Student: The target is bacterial large ribosomal subunit protein uL18. Where does the minibinder sit on it?

Target sequence: MGKSLKLQNRAQRKHRIRATVKGTSDRPRLSVHVSNTNVSAQIIDDSKDHTLAAATSVGSKSAKGTLTEKAAWVGAEIAAAAKKAKVTTVVFDRGGKQYHGRIKALAEAAREKGLEF

Starting binder: GYLYFEVFKENEDGEERLLRLRVDKDGRVELEYEGDEEILEVLLEKIEEILPPEIVDRIFEGMLEEVRNNPELYRVVERRLREFRRRQ

Structure prediction before any mutation:
């Protein structure tokens, strides 16, 4: 007789419930994705369901080093792309990740380049 | 502009939106709610993650009014607001 299936199902149900924030055209959403090897970011106008700016370390010869270093590079790049798209202020969606390490590096680099959040 | 916070349940057929909260620049809220204590907890955690403390406080106060007729949900918001203020 195995361990309680109820305990396993409770943990699985918890992972199926998530929250997100949606922005508007004048305050779009900065979304970040971190894989084992790369970092990507998008600025999304949720009211029109389209991407205003994007940056990724995937395939980049300039994004080198650790994931933390790649995250900082992507942060600077997404802020530069935001400037070209005339986006100054965003809402930052960490996707449930803690504000440290790679996420912090990305955020600090973006703020240093003028992105407000 | 407004912010929207949404809580979803992922199932075999896709995503089901369980809750949507609209927040204006002043922290005023309007809640579209079909959920329980767990769903509300997930929402409140996201609000704390995203917004500065003075706005979070204002939102949680507004949430008490939004759930005033549901004692179980009211207690959730009241507890989280108390805990949040203690950390400030």
């Amino acid at each position: 007789m195995g361990k309680s299936l109820k305990l396993q199902n409770r943990a699985q149900r918890k992972h199926r419930i998530r929250a997100t924030v949606k922005g508007t055209s004048d305050r779009p959403r900065l979304s970040v994705h971190v894989s084992n090897t790369n970092v990507s970011a998008q600025i999304i106008d949720d009211s029109k369901d389209h991407t205003l700016a994007a940056a990724t370390s995937v395939g980049s010869k300039s994004a080198k080093g650790t994931l933390t270093e790649k995250a900082a590079w992507v942060g600077a790049e997404i802020a530069a792309a935001a400037k070209k798209a005339k986006v100054t202020t965003v809402v930052f969606d960490r996707g449930g990740k803690q504000y440290h390490g790679r996420i912090k590096a990305l955020a600090e680099a973006a703020r240093e380049k003028g992105l407000e959040f | 502009g407004y912010l929207y916070f949404e809580v979803f349940k992922e199932n075999e057929d896709g995503e089901e939106r369980l809750l949507r909260l609209r927040v204006d620049k002043d922290g005023r809220v309007e809640l579209e709610y079909e959920g329980d204590e767990e769903i509300l907890e997930v929402l409140l955690e996201k609000i704390e993650e995203i917004l500065p403390p003075e706005i979070v406080d204002r939102i949680f106060e507004g949430m008490l009014e939004e759930v005033r007729n549901n004692p179980e949900l009211y207690r959730v918001v009241e507890r989280r607001l108390r805990e949040f203020r203690r950390r400030q």

Tutor: The binder's first strand pairs with the target strand running from Arg18 to Lys22, while its first helix lies against that strand and reaches target Asp93 and Arg94. All structures and binding effects here, however believable, are computed rather than measured.

Student: What does the replacement Lys9Tyr do in the binder's first strand?

Tutor: Lys9 only grazes target Arg16 and Ile17. Predicted affinity falls sharply, and the model cannot place the mutant reliably. Such faint original contacts do not explain the drop.

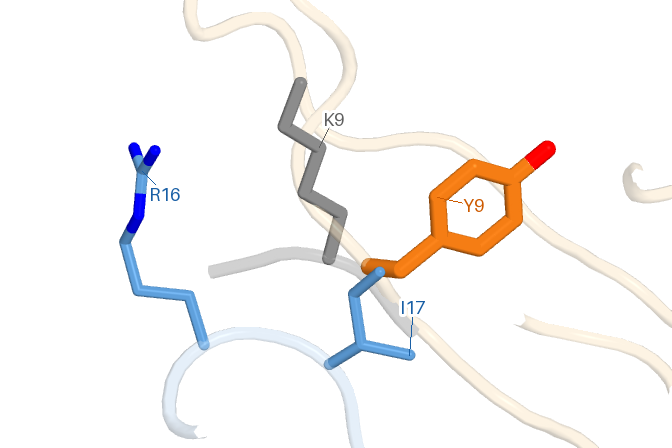
Lys9Tyr is overlaid on the parent pose near target Arg16 and Ile17, with the old side chain gray, the new one orange and target residues blue. Dashes in these pictures mark polar contacts in a single prediction; the text goes by what most predictions agree on, which may be fewer bonds.

Student: What about Glu49Tyr, in the first helix?

Tutor: Glu49 rests against target Arg94, close to the like charge of Asp93. The replacement is computed to be very unfavorable, leaving no dependable pose. Removing a repulsion sounds helpful, but a bulky ring may fit poorly beside Arg94.

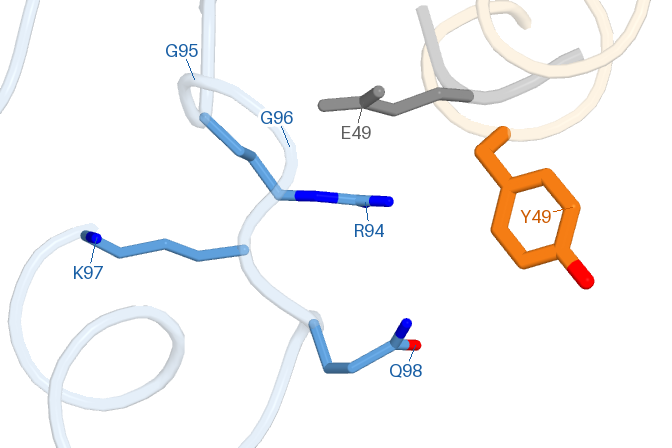
Glu49Tyr is overlaid on the parent pose beside target Arg94 through Gln98.

Student: And Lys46Thr, on the same helix?

Tutor: Lys46 lies across target Ala19 and Thr20 and forms a salt bridge with Asp93. By the model, this mutant is far less likely to bind, and its position is uncertain. Threonine probably lacks the reach of lysine's long, flexible chain, and it carries no charge.

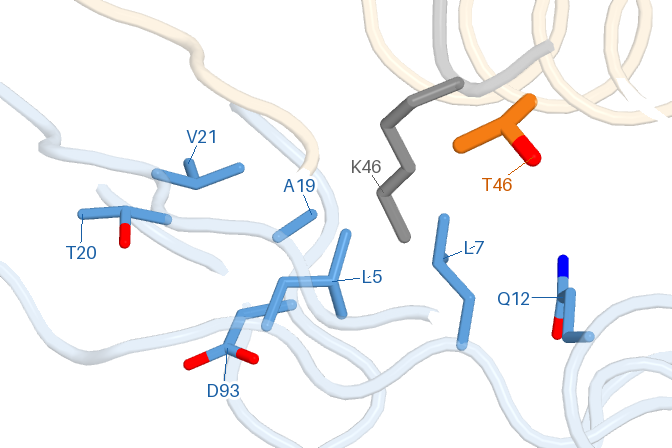
Lys46Thr is shown with target residues including Ala19, Thr20 and Asp93.

Student: How does Phe5His fare?

Tutor: Phe5, in the first strand, presses against target Val21. Predicted affinity drops steeply, with no clear binding arrangement. Histidine keeps a ring, but one likely too small or polar for this hydrophobic contact.

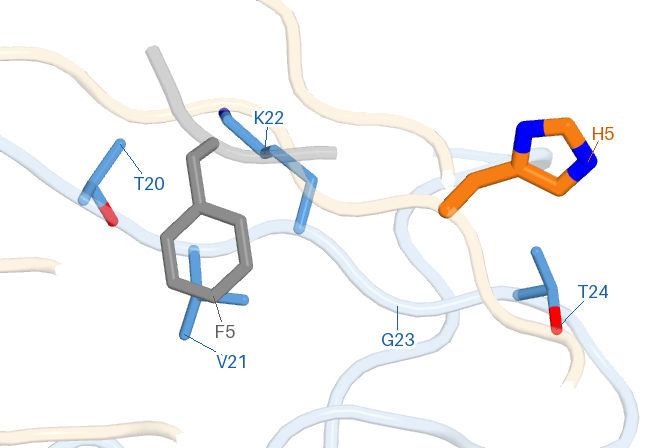
Phe5His is overlaid on the parent pose near target Thr20 through Thr24.

Student: What about histidine next door, with Glu6His?

Tutor: Glu6 shares a backbone hydrogen bond with target Thr20. The replacement is computed to be unfavorable, though less severely, and gives no trustworthy pose. Histidine could make the same backbone bond, so that contact alone does not explain it.

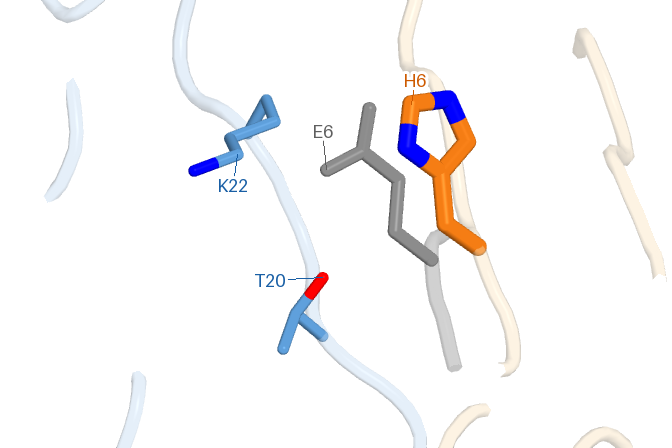
Glu6His is shown with target Thr20 and Lys22.

Student: Suppose Gly1Gln, Tyr4Trp and Val42Trp come together.

Tutor: At the binder's tip, Gly1 brushes target Thr24 and Asp26. Tyr4 pairs its backbone with target Lys22, and Val42, in the first helix, sits against target Ile17, Arg18 and Ala19. The model finds binding much less likely and settles on no pose. Tryptophan may crowd position 42, but the three effects cannot be separated.

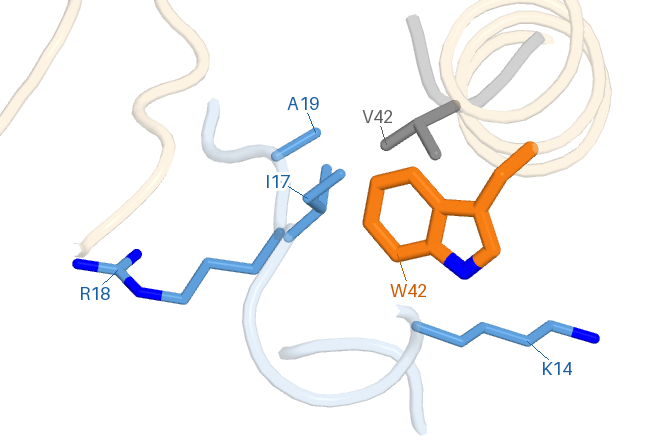
Val42Trp is overlaid on the parent pose near target Lys14, Ile17, Arg18 and Ala19.

Student: And Val42Met alone?

Tutor: This alters the same contact with target Ile17 through Ala19. Predicted affinity falls a long way, and no reliable complex emerges. The space between helix and target strand may suit only a compact side chain, which would also fit the tryptophan mutant.

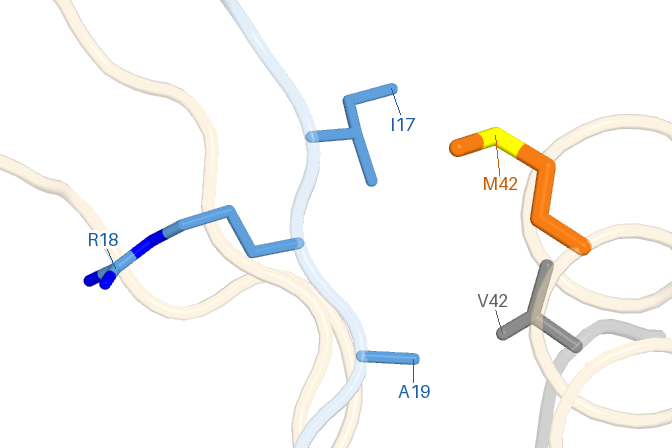
Val42Met is shown with target Ile17, Arg18 and Ala19.

Student: What happens with Phe8Tyr, Lys9Tyr and Lys46Ala?

Tutor: Phe8, in the first strand, bonds to the backbone of target Arg18 and touches Thr20. Lys9 skims target Arg16 and Ile17, while Lys46 meets target Ala19, Thr20 and Asp93. The combination is computed to be strongly unfavorable, without a credible pose. Losing the long side chain at 46 may contribute, though Lys9Tyr also fares badly alone.

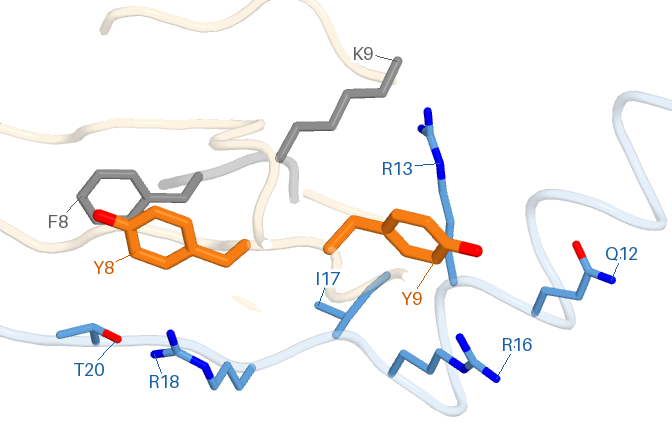
Phe8Tyr and Lys9Tyr are shown with target residues including Arg13, Arg16, Arg18 and Thr20.

Student: What does Phe5Ala do?

Tutor: It removes the ring that covers target Val21. The mutant is much less likely to bind, by the model, and cannot be placed with confidence. Together with histidine, this suggests that position 5 needs a large nonpolar surface.

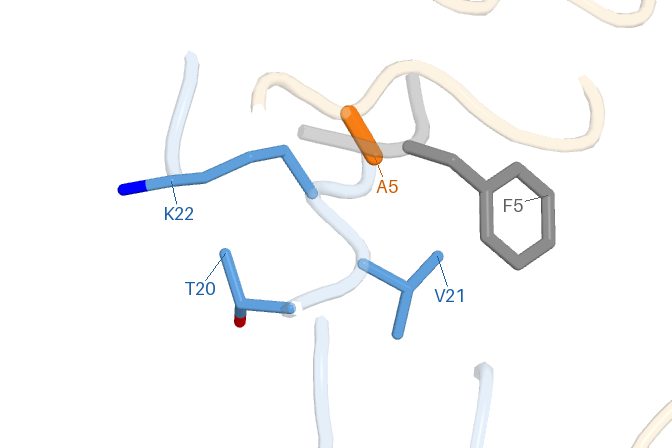
Phe5Ala is overlaid on the parent pose near target Thr20, Val21 and Lys22.

Student: And Glu15Gln, in the second strand?

Tutor: Glu15 forms a salt bridge with target Arg18. There is a large fall in predicted affinity, and the pose becomes uncertain. Glutamine is nearly the same size but neutral, so the missing charge is the likely cause.

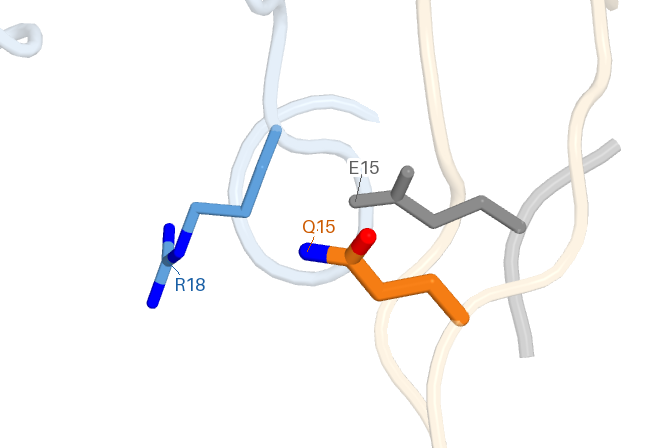
Glu15Gln is shown with target Arg18.

Student: What about Phe8Tyr and Lys9Tyr with Ile55Glu?

Tutor: Phe8 contacts target Arg18 and Thr20, and Lys9 lightly touches target Arg16 and Ile17. Ile55, in the second helix, has no lasting target contact. Predicted affinity rises greatly, and this mutant becomes the parent sequence.

Glu55 forms a salt bridge with target Arg27, Tyr8 keeps the backbone bond to target Arg18, and Tyr9 lies against target Arg13 and Arg16. Binder Glu49 loses its packing against target Arg94. The new charge pair plausibly helps on this basic surface, but no mutant isolates it. The earlier mutant with both tyrosines also lacks Lys46, so the credit stays with the combination.

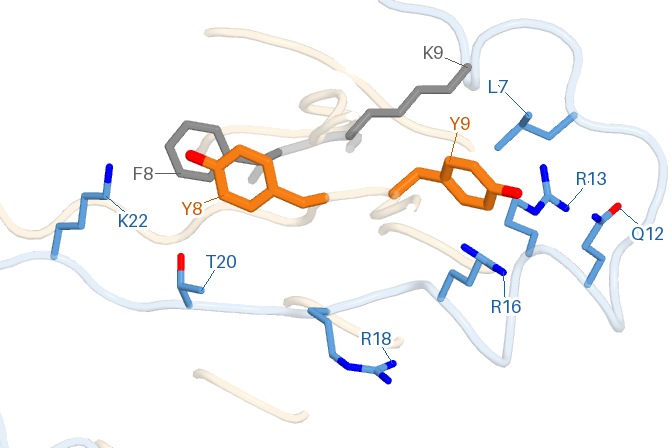
Phe8Tyr and Lys9Tyr are shown with nearby target residues, including Arg13, Arg16 and Arg18.

Student: On that parent sequence, what does Gly1Ser do?

Tutor: Gly1 now makes a hydrogen bond from its backbone to target Asp26. The replacement is computed to be favorable and is carried forward. Ser1 only just reaches target Thr24, but binder Tyr2 gains packing against target Asp26 and Arg27, perhaps because a less flexible tip positions it better. Binder Lys46 loses its salt bridge with target Asp93, so that pairing appears dispensable here.

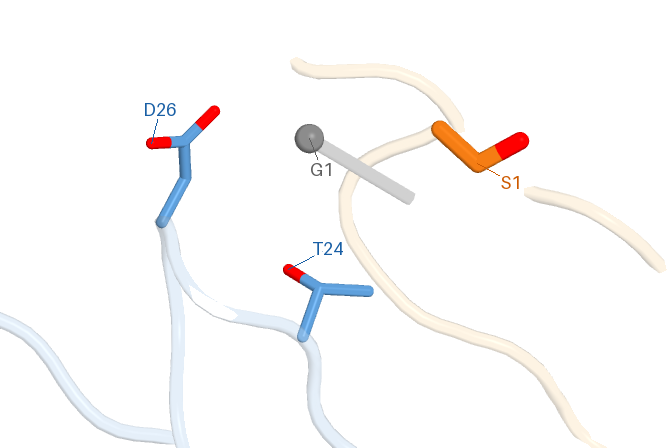
Gly1Ser is shown with target Thr24 and Asp26.

Student: How do Glu6Tyr, Glu45Trp and Lys46Ile fare together?

Tutor: Glu6 pairs with target Thr20 and leans on Lys22. In the first helix, Glu45 has no consistent target contact, while Lys46 still covers target Ala19 and Thr20. Binding becomes far less likely, by the model, with no dependable pose. Trading three charged side chains for bulky, largely nonpolar ones may disturb the fit, but none can be blamed individually.

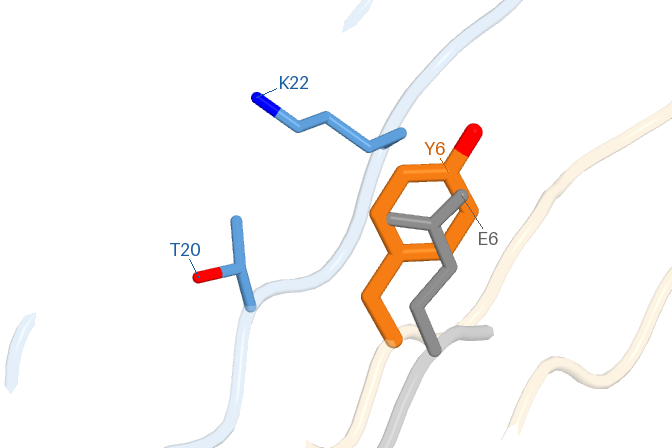
Glu6Tyr is shown with target Thr20 and Lys22.

Student: And Tyr33Gly, in a binder loop?

Tutor: Tyr33 makes no persistent contact with the target. Predicted affinity rises, and the replacement joins the parent sequence. Gly33 forms a backbone hydrogen bond with target Lys6, which binder Glu34 now touches too. Binder Glu12 gains packing against target Gln12 and a backbone bond with Arg13. Glycine's small size and flexibility may let the target's N-terminal stretch lie alongside the loop.

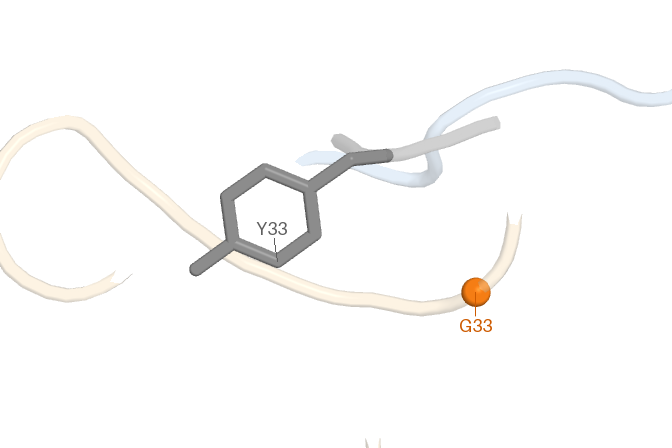
Tyr33Gly is shown with the old binder overlaid on the new pose and no target residue close enough to be drawn.

Student: What about Val7Phe, Lys46Leu and Glu55Ile?

Tutor: Val7, in the first strand, touches target Ala19. Lys46 rests on target Ala19 and Thr20, and Glu55 pairs with target Arg27. This set is computed to be highly unfavorable, and its placement is unresolved. Crowding near Ala19 and removal of the salt bridge are both plausible causes, and Lys46 is again missing.

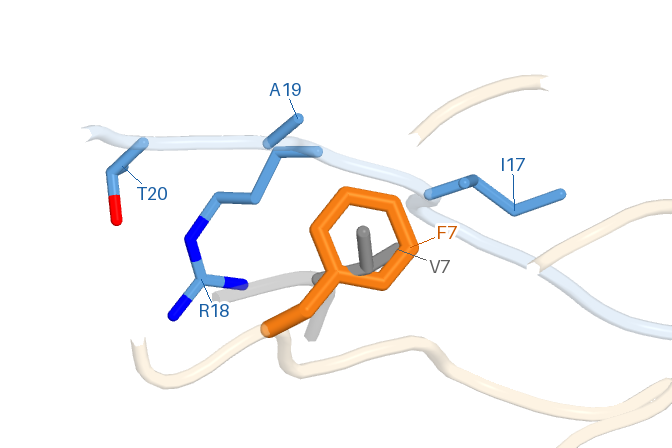
Val7Phe is overlaid on the parent pose near target Ile17 through Thr20.

Student: How does Phe5Leu compare with the parent sequence?

Tutor: Phe5 still sits against target Val21. Predicted affinity falls heavily. The pose shifts, and Leu5 touches target Ala19 instead. Binder Tyr9 loses contact with target Lys14, and binder Glu10 loses its packing and backbone bond with target His15. Being hydrophobic seems insufficient: considering histidine and alanine too, the phenyl ring's size and shape probably help keep the strands aligned.

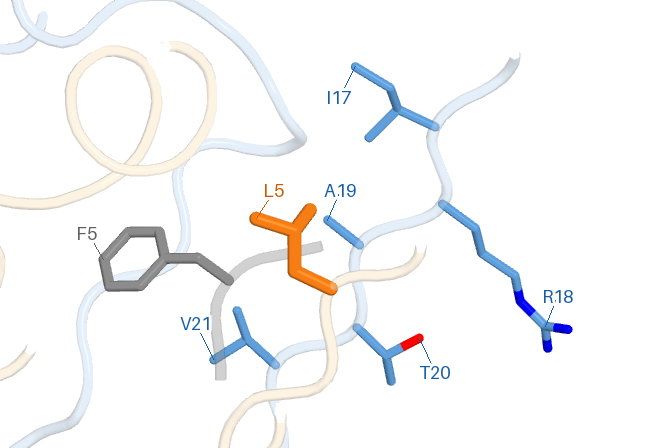
Phe5Leu is shown with target Ile17 through Val21.

Student: Which design comes out best overall?

Tutor: The one carrying Gly1Ser, Phe8Tyr, Lys9Tyr, Tyr33Gly and Ile55Glu. By the model, it is far more likely to bind than the start, and its interface is confidently predicted.

Its sequence: SYLYFEVYYENEDGEERLLRLRVDKDGRVELEGEGDEEILEVLLEKIEEILPPEEVDRIFEGMLEEVRNNPELYRVVERRLREFRRRQ

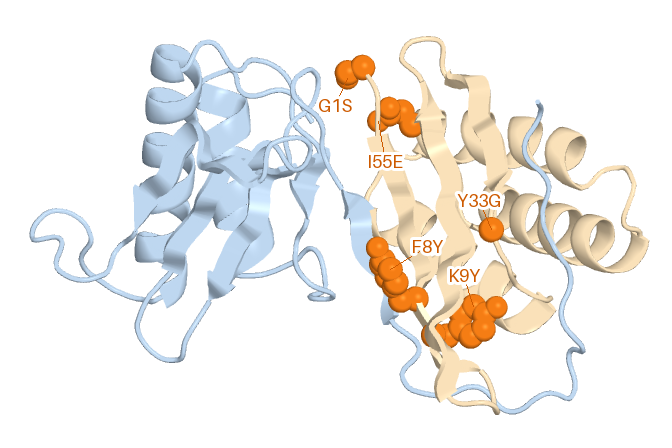
The whole complex is shown with the target pale blue, the binder pale orange and side chains that differ from the start as orange spheres.

Student: So what does this target want from a binder?

Tutor: The predictions favor a paired strand, with binder positions 4, 6 and 8 bonding to the backbones of target Lys22, Thr20 and Arg18. Around it, they favor Phe5 against target Val21, compact Val42 against target Ile17, and long Lys46 across target Ala19 and Thr20. Glutamate is preferred to the rings tried at 6 and 49.

Acidic side chains suit the basic surroundings. In the best design, binder Glu55 pairs with target Arg27, binder Glu16 takes Glu15's role at target Arg18, and binder Asp36, Glu37 and Glu38 meet target Arg10 and Lys14. Serine is favored at the tip, and glycine at 33, where the backbones meet. Tyrosines at 8 and 9 are favored only in the combination with Glu55 and an intact Lys46.

The predictions argue against shrinking Phe5, enlarging Val42, replacing Lys46 with a shorter uncharged residue, or neutralizing the acid that pairs with target Arg18.